# Reading a minibinder interface on a SnoaL-like protein

The target is a SnoaL-like domain-containing protein from Pseudomonadota, or possibly one domain of it: MRGLCYEKLFDNIDRKRMEDFLSFLTEDIKLSIANNPAASGKEEVRTIVGAFWQTINGLKHHIHHVIESDDYVVFESLVTYTRLDQKEVSVPCATIIKLRHELISEWRIYVDASPVFSAA

The starting minibinder has 94 residues: NPYEEPARALKNMIRVVLETLQKIAASPAVSPRIKALAASMLENILQHYVRRLEEVRREAGDDDEEVRRIYNEGMRLYREAMRIIEEIERAARQ

The two are predicted to dock like this:
């Protein structure tokens, strides 16, 4: 494992620790969720990720597999979201990151999060 | 009463989206382009909640006064949220 502590990274995300999460990123980070246009730079990421975090009461990443190849790391995970109505929904998620100098320069999230917002 | 609890939950979820939009709209440090990106994401979420609230109202029937009251308040919040989204999008097109 080349210098990135994935457990700390996802623990910060799962606790919605924005500044600690952003500290893992390069200044020119590109981050995209599903089919949405990429956020560029830490301030755009803060806004988009922060807005999404406001729509849920919690999240927890359960990492099943980590695949490393050159500068890329792929996480195969199940993410359990706590909805605003306090119900839990788990969905599969694939996350691809690219590293540069032990910071994340690309972060692509592949998920269908529509079940998180479905009525009971 | 199987419809009141779901309707109330959906109204509250719409309220949270509205409050998030208000915070984004009021942020002076966020560019119009980024506000529009966040608003687009929130609009998608909002549409899911509204569609489900409409379904709950329809299933409850027109004579359920409490669900109708909850539905009307939810739709008021939705219209307010859409006004903010449209203002954000208009500002981003300049």
């Amino acid at each position: 494992m080349r210098g990135l502590c994935y457990e700390k990274l996802f623990d910060n995300i799962d606790r919605k620790r924005m500044e600690d999460f952003l500290s893992f990123l390069t200044e020119d980070i590109k981050l995209s969720i599903a089919n949405n246009p990429a956020a560029s730079g830490k301030e755009e990421v803060r806004t988009i990720v922060g807005a999404f975090w406001q729509t849920i009461n919690g999240l927890k990443h359960h990492i099943h597999h980590v695949i490393e190849s050159d500068d890329y790391v792929v996480f195969e995970s199940l993410v359990t979201y706590t909805r605003l109505d306090q119900k839990e929904v788990s969905v599969p998620c694939a996350t691809i990151i690219k590293l540069r100098h032990e910071l994340i320069s690309e972060w692509r999230i592949y998920v269908d999060a529509s079940p998180v917002f479905s009525a009971a | 009463n199987p419809y009141e609890e779901p309707a109330r939950a959906l109204k509250n979820m719409i309220r949270v989206v509205l409050e998030t939009l208000q915070k984004i709209a009021a942020s002076p440090a966020v560019s119009p382009r980024i506000k529009a990106l966040a608003a687009s994401m929130l609009e998608n979420i909002l549409q899911h909640y509204v569609r489900r609230l409409e379904e709950v109202r329809r299933e409850a029937g027109d004579d359920d006064e409490e669900v109708r009251r909850i539905y009307n308040e939810g739709m008021r919040l939705y219209r307010e949220a859409m006004r903010i989204i449209e203002e954000i999008e208009r500002a981003a097109r300049q």

The site includes a target helix bearing Glu44, Thr47, Ile48, Ala51, Phe52, Gln54 and Thr55, loops at Asn36 to Ser40 and Leu84 to Asp85, and the region around Phe117. The binder meets it with its first two helices. All structures and effects here come from computation, with none measured by experiment.

Each design mutates the current lead, initially the starting binder, and is compared with it.

## Along the binder's contact face

Q: What happens with Met13 to Ile, Ile34 to Arg and Ala38 to Val?

A: Computed binding goes down sharply. In the first helix, Ile13 keeps methionine's contacts with target Leu84 and Asp85. In the second, Arg34 gives up target Thr47 but forms a salt bridge to Glu44 and a backbone hydrogen bond, while Val38 settles against target Ile48. These apparent gains leave the drop unexplained.

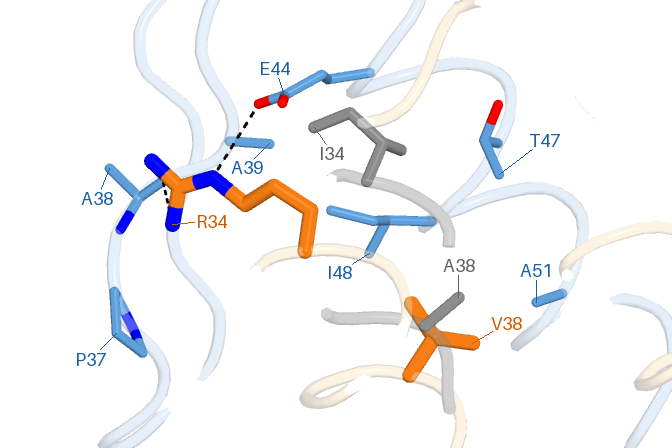
Ile34 to Arg and Ala38 to Val near target Glu44, Thr47 and Ile48, with old side chains gray, new ones orange and target residues blue. The close-ups each come from a single predicted structure, whose polar contacts are dashed; the discussion ignores those that don't recur across predictions.

Q: How do Ala9 to Tyr and Tyr49 to Ile fare?

A: The prediction is about level, so the lead stays. Ala9 only grazes target Asp85, whereas tyrosine lies against target residues Arg83 to Asp85 and hydrogen-bonds to the Val116 backbone. Ile49 still touches target Phe117. Lost contacts at binder Met13 and Ile45 may offset the gains.

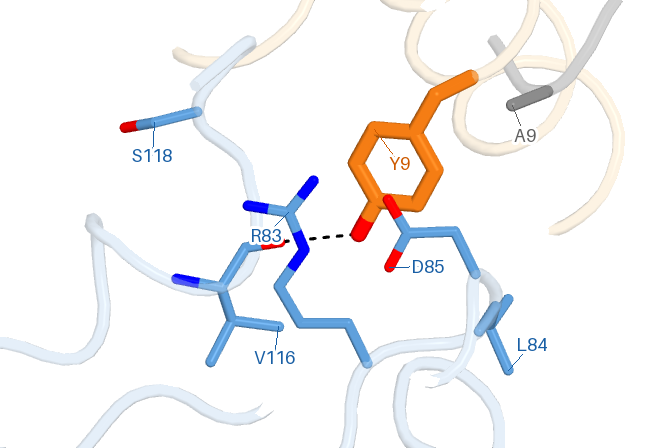
Ala9 to Tyr beside target Arg83, Leu84, Asp85 and Val116.

Q: What does His48 to Asn do in the second helix?

A: It is expected to enhance affinity, and this design becomes the current lead. Histidine rests on target Phe117, while the smaller asparagine just brushes target Leu84. The binder shifts: Met13 leaves target Leu84 and Asp85, Thr20 hydrogen-bonds to target Gln54, and Val30 reaches target Glu43 and Glu44. The benefit probably comes from this new seating.

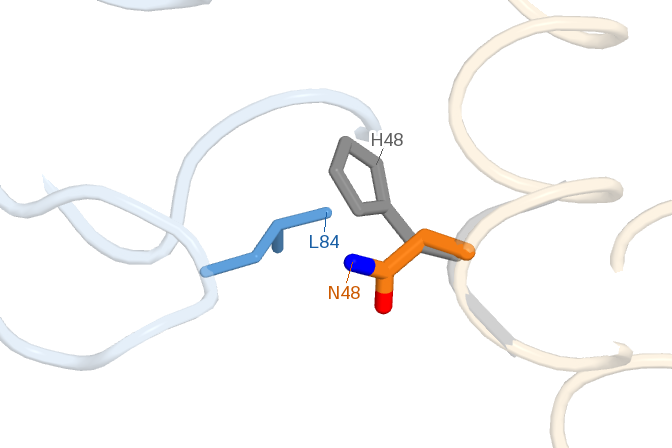
His48 to Asn near target Leu84, with the old binder laid onto the new pose.

Q: Does Asn72 to Asp matter?

A: Computed binding hardly moves, and the mutation is not kept. Neither residue makes steady contact from the third helix, so the added charge presumably has little to act on.

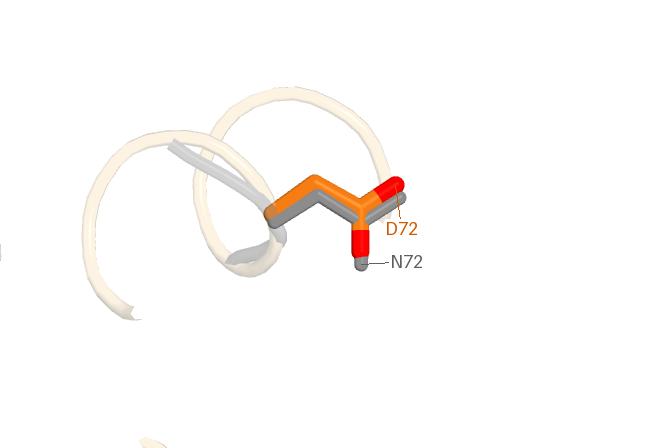
Asn72 to Asp, with no target residue close enough to draw.

## The connecting loop and second helix

Q: What follows from Arg33 to Trp with Leu42 to Ala?

A: The pair comes out behind in the prediction. Arg33 lies against target Pro37, and Leu42 against target Ala51 and Gln54; neither replacement holds a steady contact. Alanine is probably too short and the tryptophan ring may be poorly placed, but their effects cannot be separated.

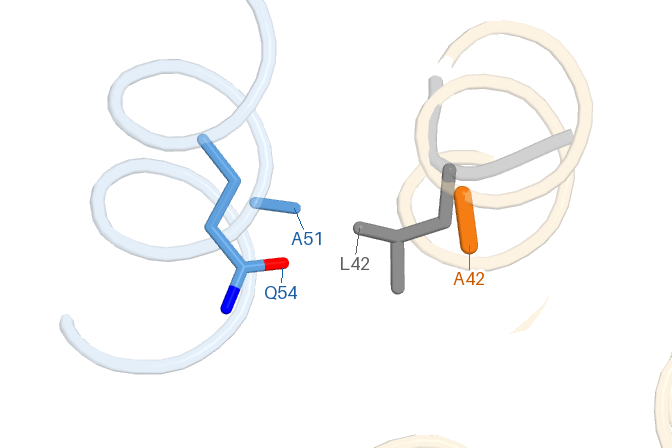
Leu42 to Ala opposite target Ala51 and Gln54.

Q: And Val30 to Ile, in the loop between the first two helices?

A: This is expected to reduce affinity. Valine touches target Glu43, Glu44 and Thr47, but isoleucine keeps only Thr47. The binder shifts, losing the hydrogen bond from Thr20 to target Gln54 and the contact of Ala29 with target Glu43. One extra carbon seems to disturb the loop's fit.

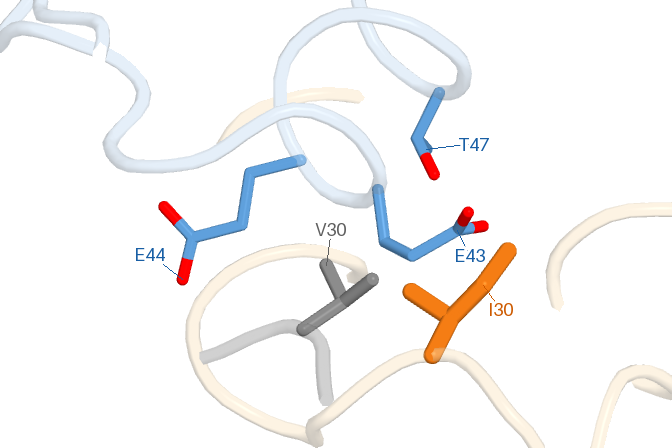
Val30 to Ile beside target Glu43, Glu44 and Thr47.

Q: What comes of Pro6 to Ala and Tyr49 to Phe?

A: Computed binding goes up, and both mutations enter the current lead. Position 6 has no steady contact either way. Tyr49 only skims target Gln54 and Leu84, while phenylalanine packs against Leu84, and binder Leu37 gains target Pro37. A ring without its hydroxyl may suit the nonpolar leucine, though neither mutation is tested alone.

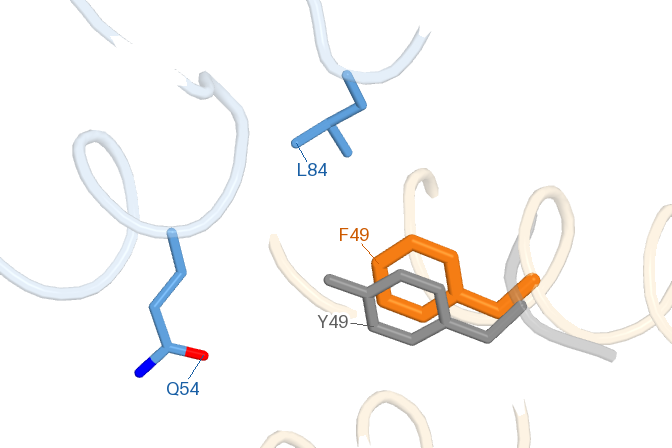
Tyr49 to Phe near target Gln54 and Leu84.

Q: How does Val30 to Ile fare alongside Asn44 to Gln?

A: The design comes out far behind in the prediction. Ile30 retains valine's three partners this time, and Gln44 grazes target Phe117 where asparagine had no steady contact. Binder Ala29 again loses target Glu43, but that hardly explains so large a fall.

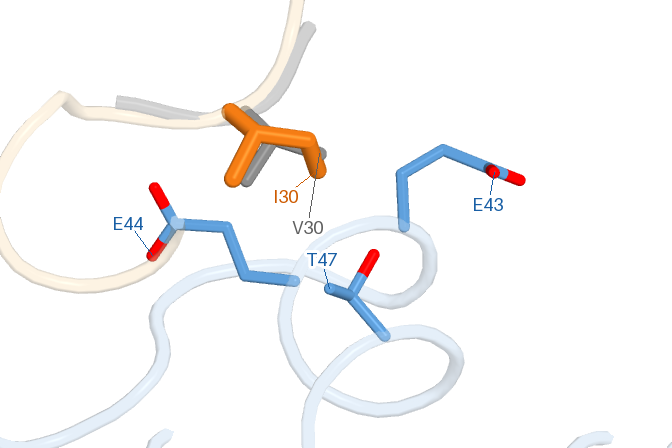
Val30 to Ile facing target Glu43, Glu44 and Thr47.

Q: What about Val30 to Ala, Leu42 to Tyr and Ile45 to Arg?

A: Together they are expected to reduce affinity greatly. Ala30 keeps only a faint touch on target Glu44, while Tyr42 preserves leucine's partners. Arg45 hydrogen-bonds to the backbone of target Gln54 but gives up isoleucine's contacts with Thr55 and Leu84. Binder Thr20 also loses target Gln54. One new polar bond apparently cannot replace this much packing.

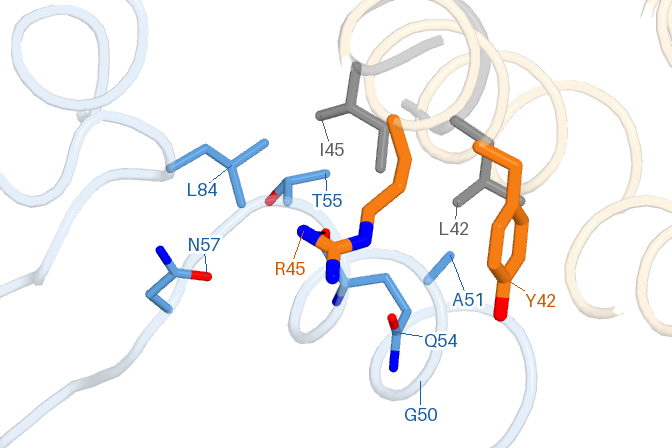
Ile45 to Arg and Leu42 to Tyr near target Ala51, Gln54, Thr55 and Leu84.

Q: What does Phe49 to Leu do by itself?

A: Computed binding goes down. The phenylalanine ring reaches target Leu84, but leucine finds no steady partner, suggesting that this pose needs the longer reach.

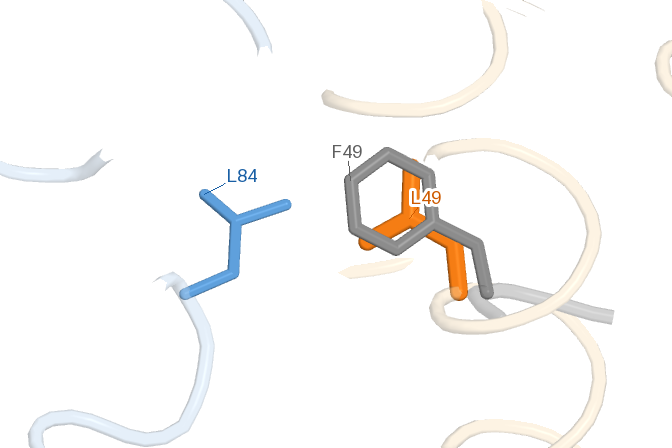
Phe49 to Leu near target Leu84.

Q: What results from Ala29 to Met, Val30 to Ser and Arg33 to Gln?

A: The prediction puts this design well behind. Met29 still touches target Glu43, but Ser30 trades valine's three packing partners for a hydrogen bond to target Thr47. Gln33 loses arginine's light touch on target Pro37, which binder Leu37 also leaves. Thinner packing is a plausible cause.

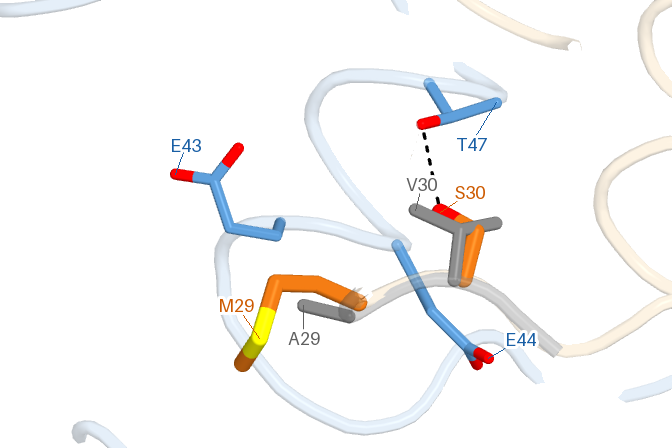
Val30 to Ser and Ala29 to Met beside target Glu43, Glu44 and Thr47.

Q: How do Ile24 to Asn, Val30 to Ala and Ser31 to Tyr turn out?

A: Computed binding drops steeply, and the model cannot place the binder with confidence. In the lead, Ile24 and Val30 rest on target Thr47, and Ser31 hydrogen-bonds to target Glu44 through both backbone and side chain. Changing all three may remove an anchor, but the new contacts are unknown.

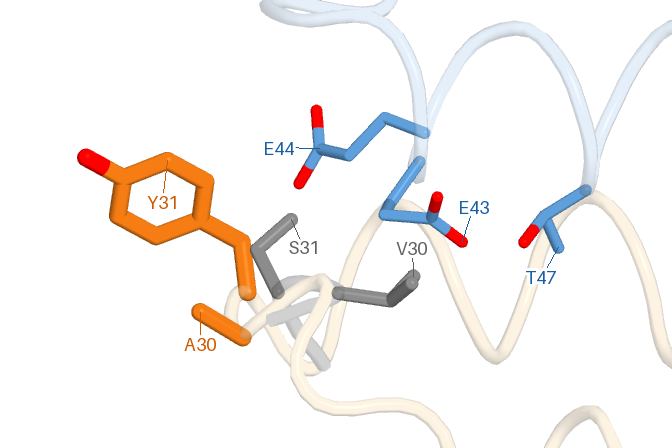
Val30 to Ala and Ser31 to Tyr near target Glu43, Glu44 and Thr47, with the variant laid onto the earlier pose.

## From target Glu44 across to Phe117

Q: What happens with Ala6 to Glu, Ile34 to Ala and Phe49 to Leu?

A: This design comes out ahead in the prediction and becomes the current lead. Glu6 grazes target Ala120. Ile34 touches target Ala39, Glu44 and Ile48, whereas alanine sits against Glu44 and Thr47. The binder shifts, bringing Leu49 to target Phe117 and returning Met13 to target Leu84 and Asp85, while Thr20 loses its hydrogen bond.

Leu49 alone lowered computed binding, so context matters. The smaller Ala34 may permit the new pose, but no design isolates it.

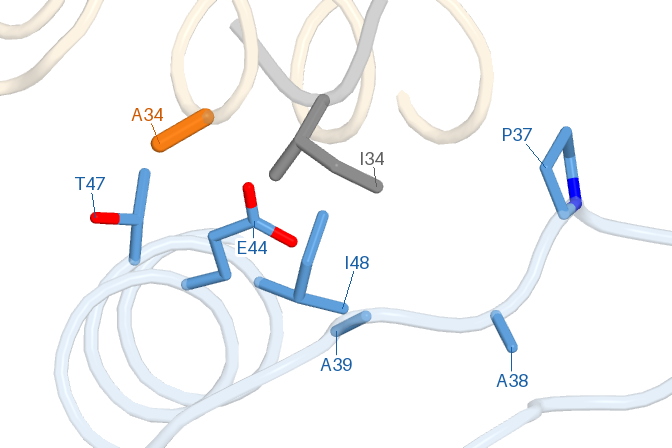
Ile34 to Ala near target Ala39, Glu44, Thr47 and Ile48.

Q: What is the effect of Leu10 to Ile, Arg33 to Gln and Leu42 to Lys?

A: They are expected to reduce affinity substantially. In this lead, Arg33 forms a salt bridge with target Glu44 and hydrogen-bonds to the backbone of target Ala38; neutral glutamine does neither. Ile10 loses a faint contact with target Phe117. Lys42 gains a hydrogen bond to target Gln54, but the binder shifts away from target Leu84 and Asp85. The lost charge pair may contribute.

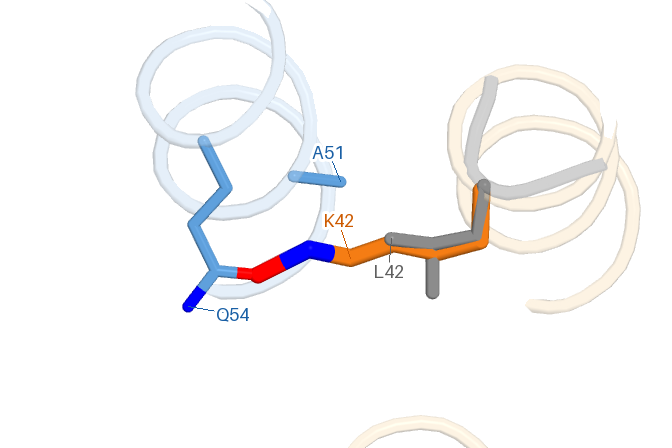
Leu42 to Lys near target Ala51 and Gln54, with the old binder laid onto the new pose.

Q: Do Glu6 to Leu and Leu49 to Ile make a difference?

A: Expected affinity is much the same, and the lead stands. Position 6 loses only its glancing contact with target Ala120. Ile49 meets target Phe117 as leucine does, so either nonpolar shape seems acceptable.

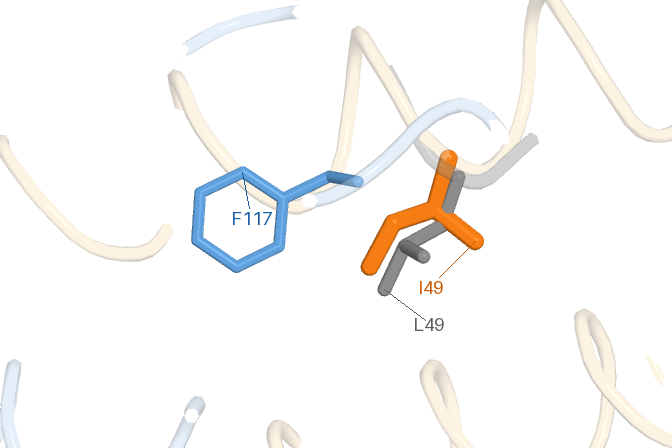
Leu49 to Ile against target Phe117.

Q: What about Arg52 to Tyr?

A: The prediction shows no clear change, so arginine stays. Both residues touch target Ser118. Tyrosine adds target Ala119, as does binder Leu10, but packing at this edge appears to count for little.

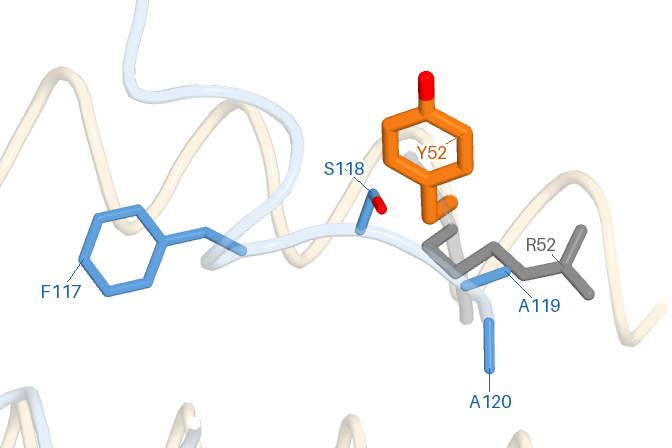
Arg52 to Tyr near target Ser118 and Ala119.

Q: How do Glu6 to Asp, Arg33 to Lys and Asn44 to Gly compare?

A: Computed binding holds about steady, and none is kept. Asp6 moves onto target Ala119, and Gly44 loses asparagine's hydrogen bond to target Asn36. Lys33 gives up the backbone hydrogen bond but keeps the salt bridge to target Glu44, suggesting that the charge is the more useful feature.

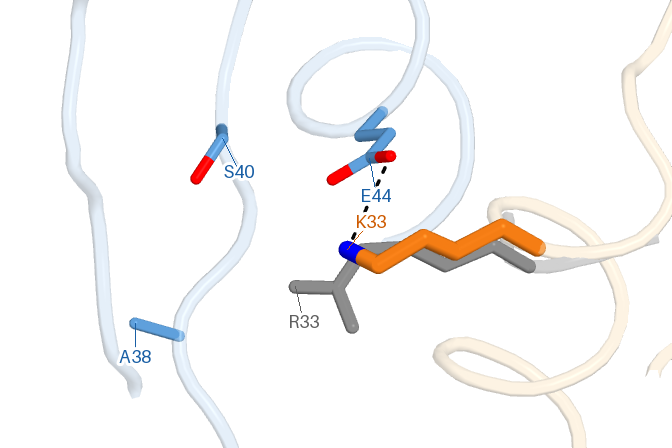
Arg33 to Lys near target Ala38, Ser40 and Glu44.

## What this target wants from a binder

The best design overall differs from the start by Pro6 to Glu, Ile34 to Ala, His48 to Asn and Tyr49 to Leu: NPYEEEARALKNMIRVVLETLQKIAASPAVSPRAKALAASMLENILQNLVRRLEEVRREAGDDDEEVRRIYNEGMRLYREAMRIIEEIERAARQ

It comes out far ahead of the start in the prediction, with a confidently modelled interface.

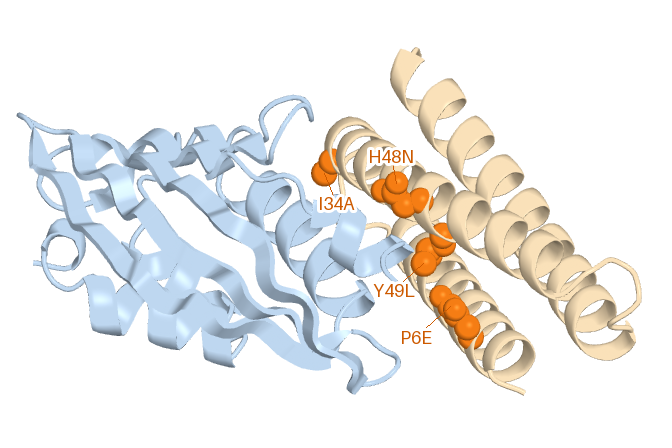
The final complex, with the target pale blue, the binder pale orange and side chains that differ from the start as orange spheres.

The predictions favor a largely nonpolar binder face. Met13 and Val16 cover target Leu84, Leu37 meets target Pro37, Met41 lies on target Ile48, Ala51 and Phe52, and Ile45 and Leu49 share target Phe117. Near target Glu44 and Thr47, they favor valine at binder position 30, arginine or lysine at 33 and, in this pose, alanine at 34. Asparagine is preferred to histidine at 48. Position 49 suits a nonpolar residue matched to the pose, while 6, 52 and 72 tolerate the changes tried.

The predictions argue against replacing binder Val30 or Leu42, removing the positive charge at 33, or putting arginine at 34 or 45, although only Val30 among these is mutated alone. Above all, they discourage giving up close packing for an extra hydrogen bond.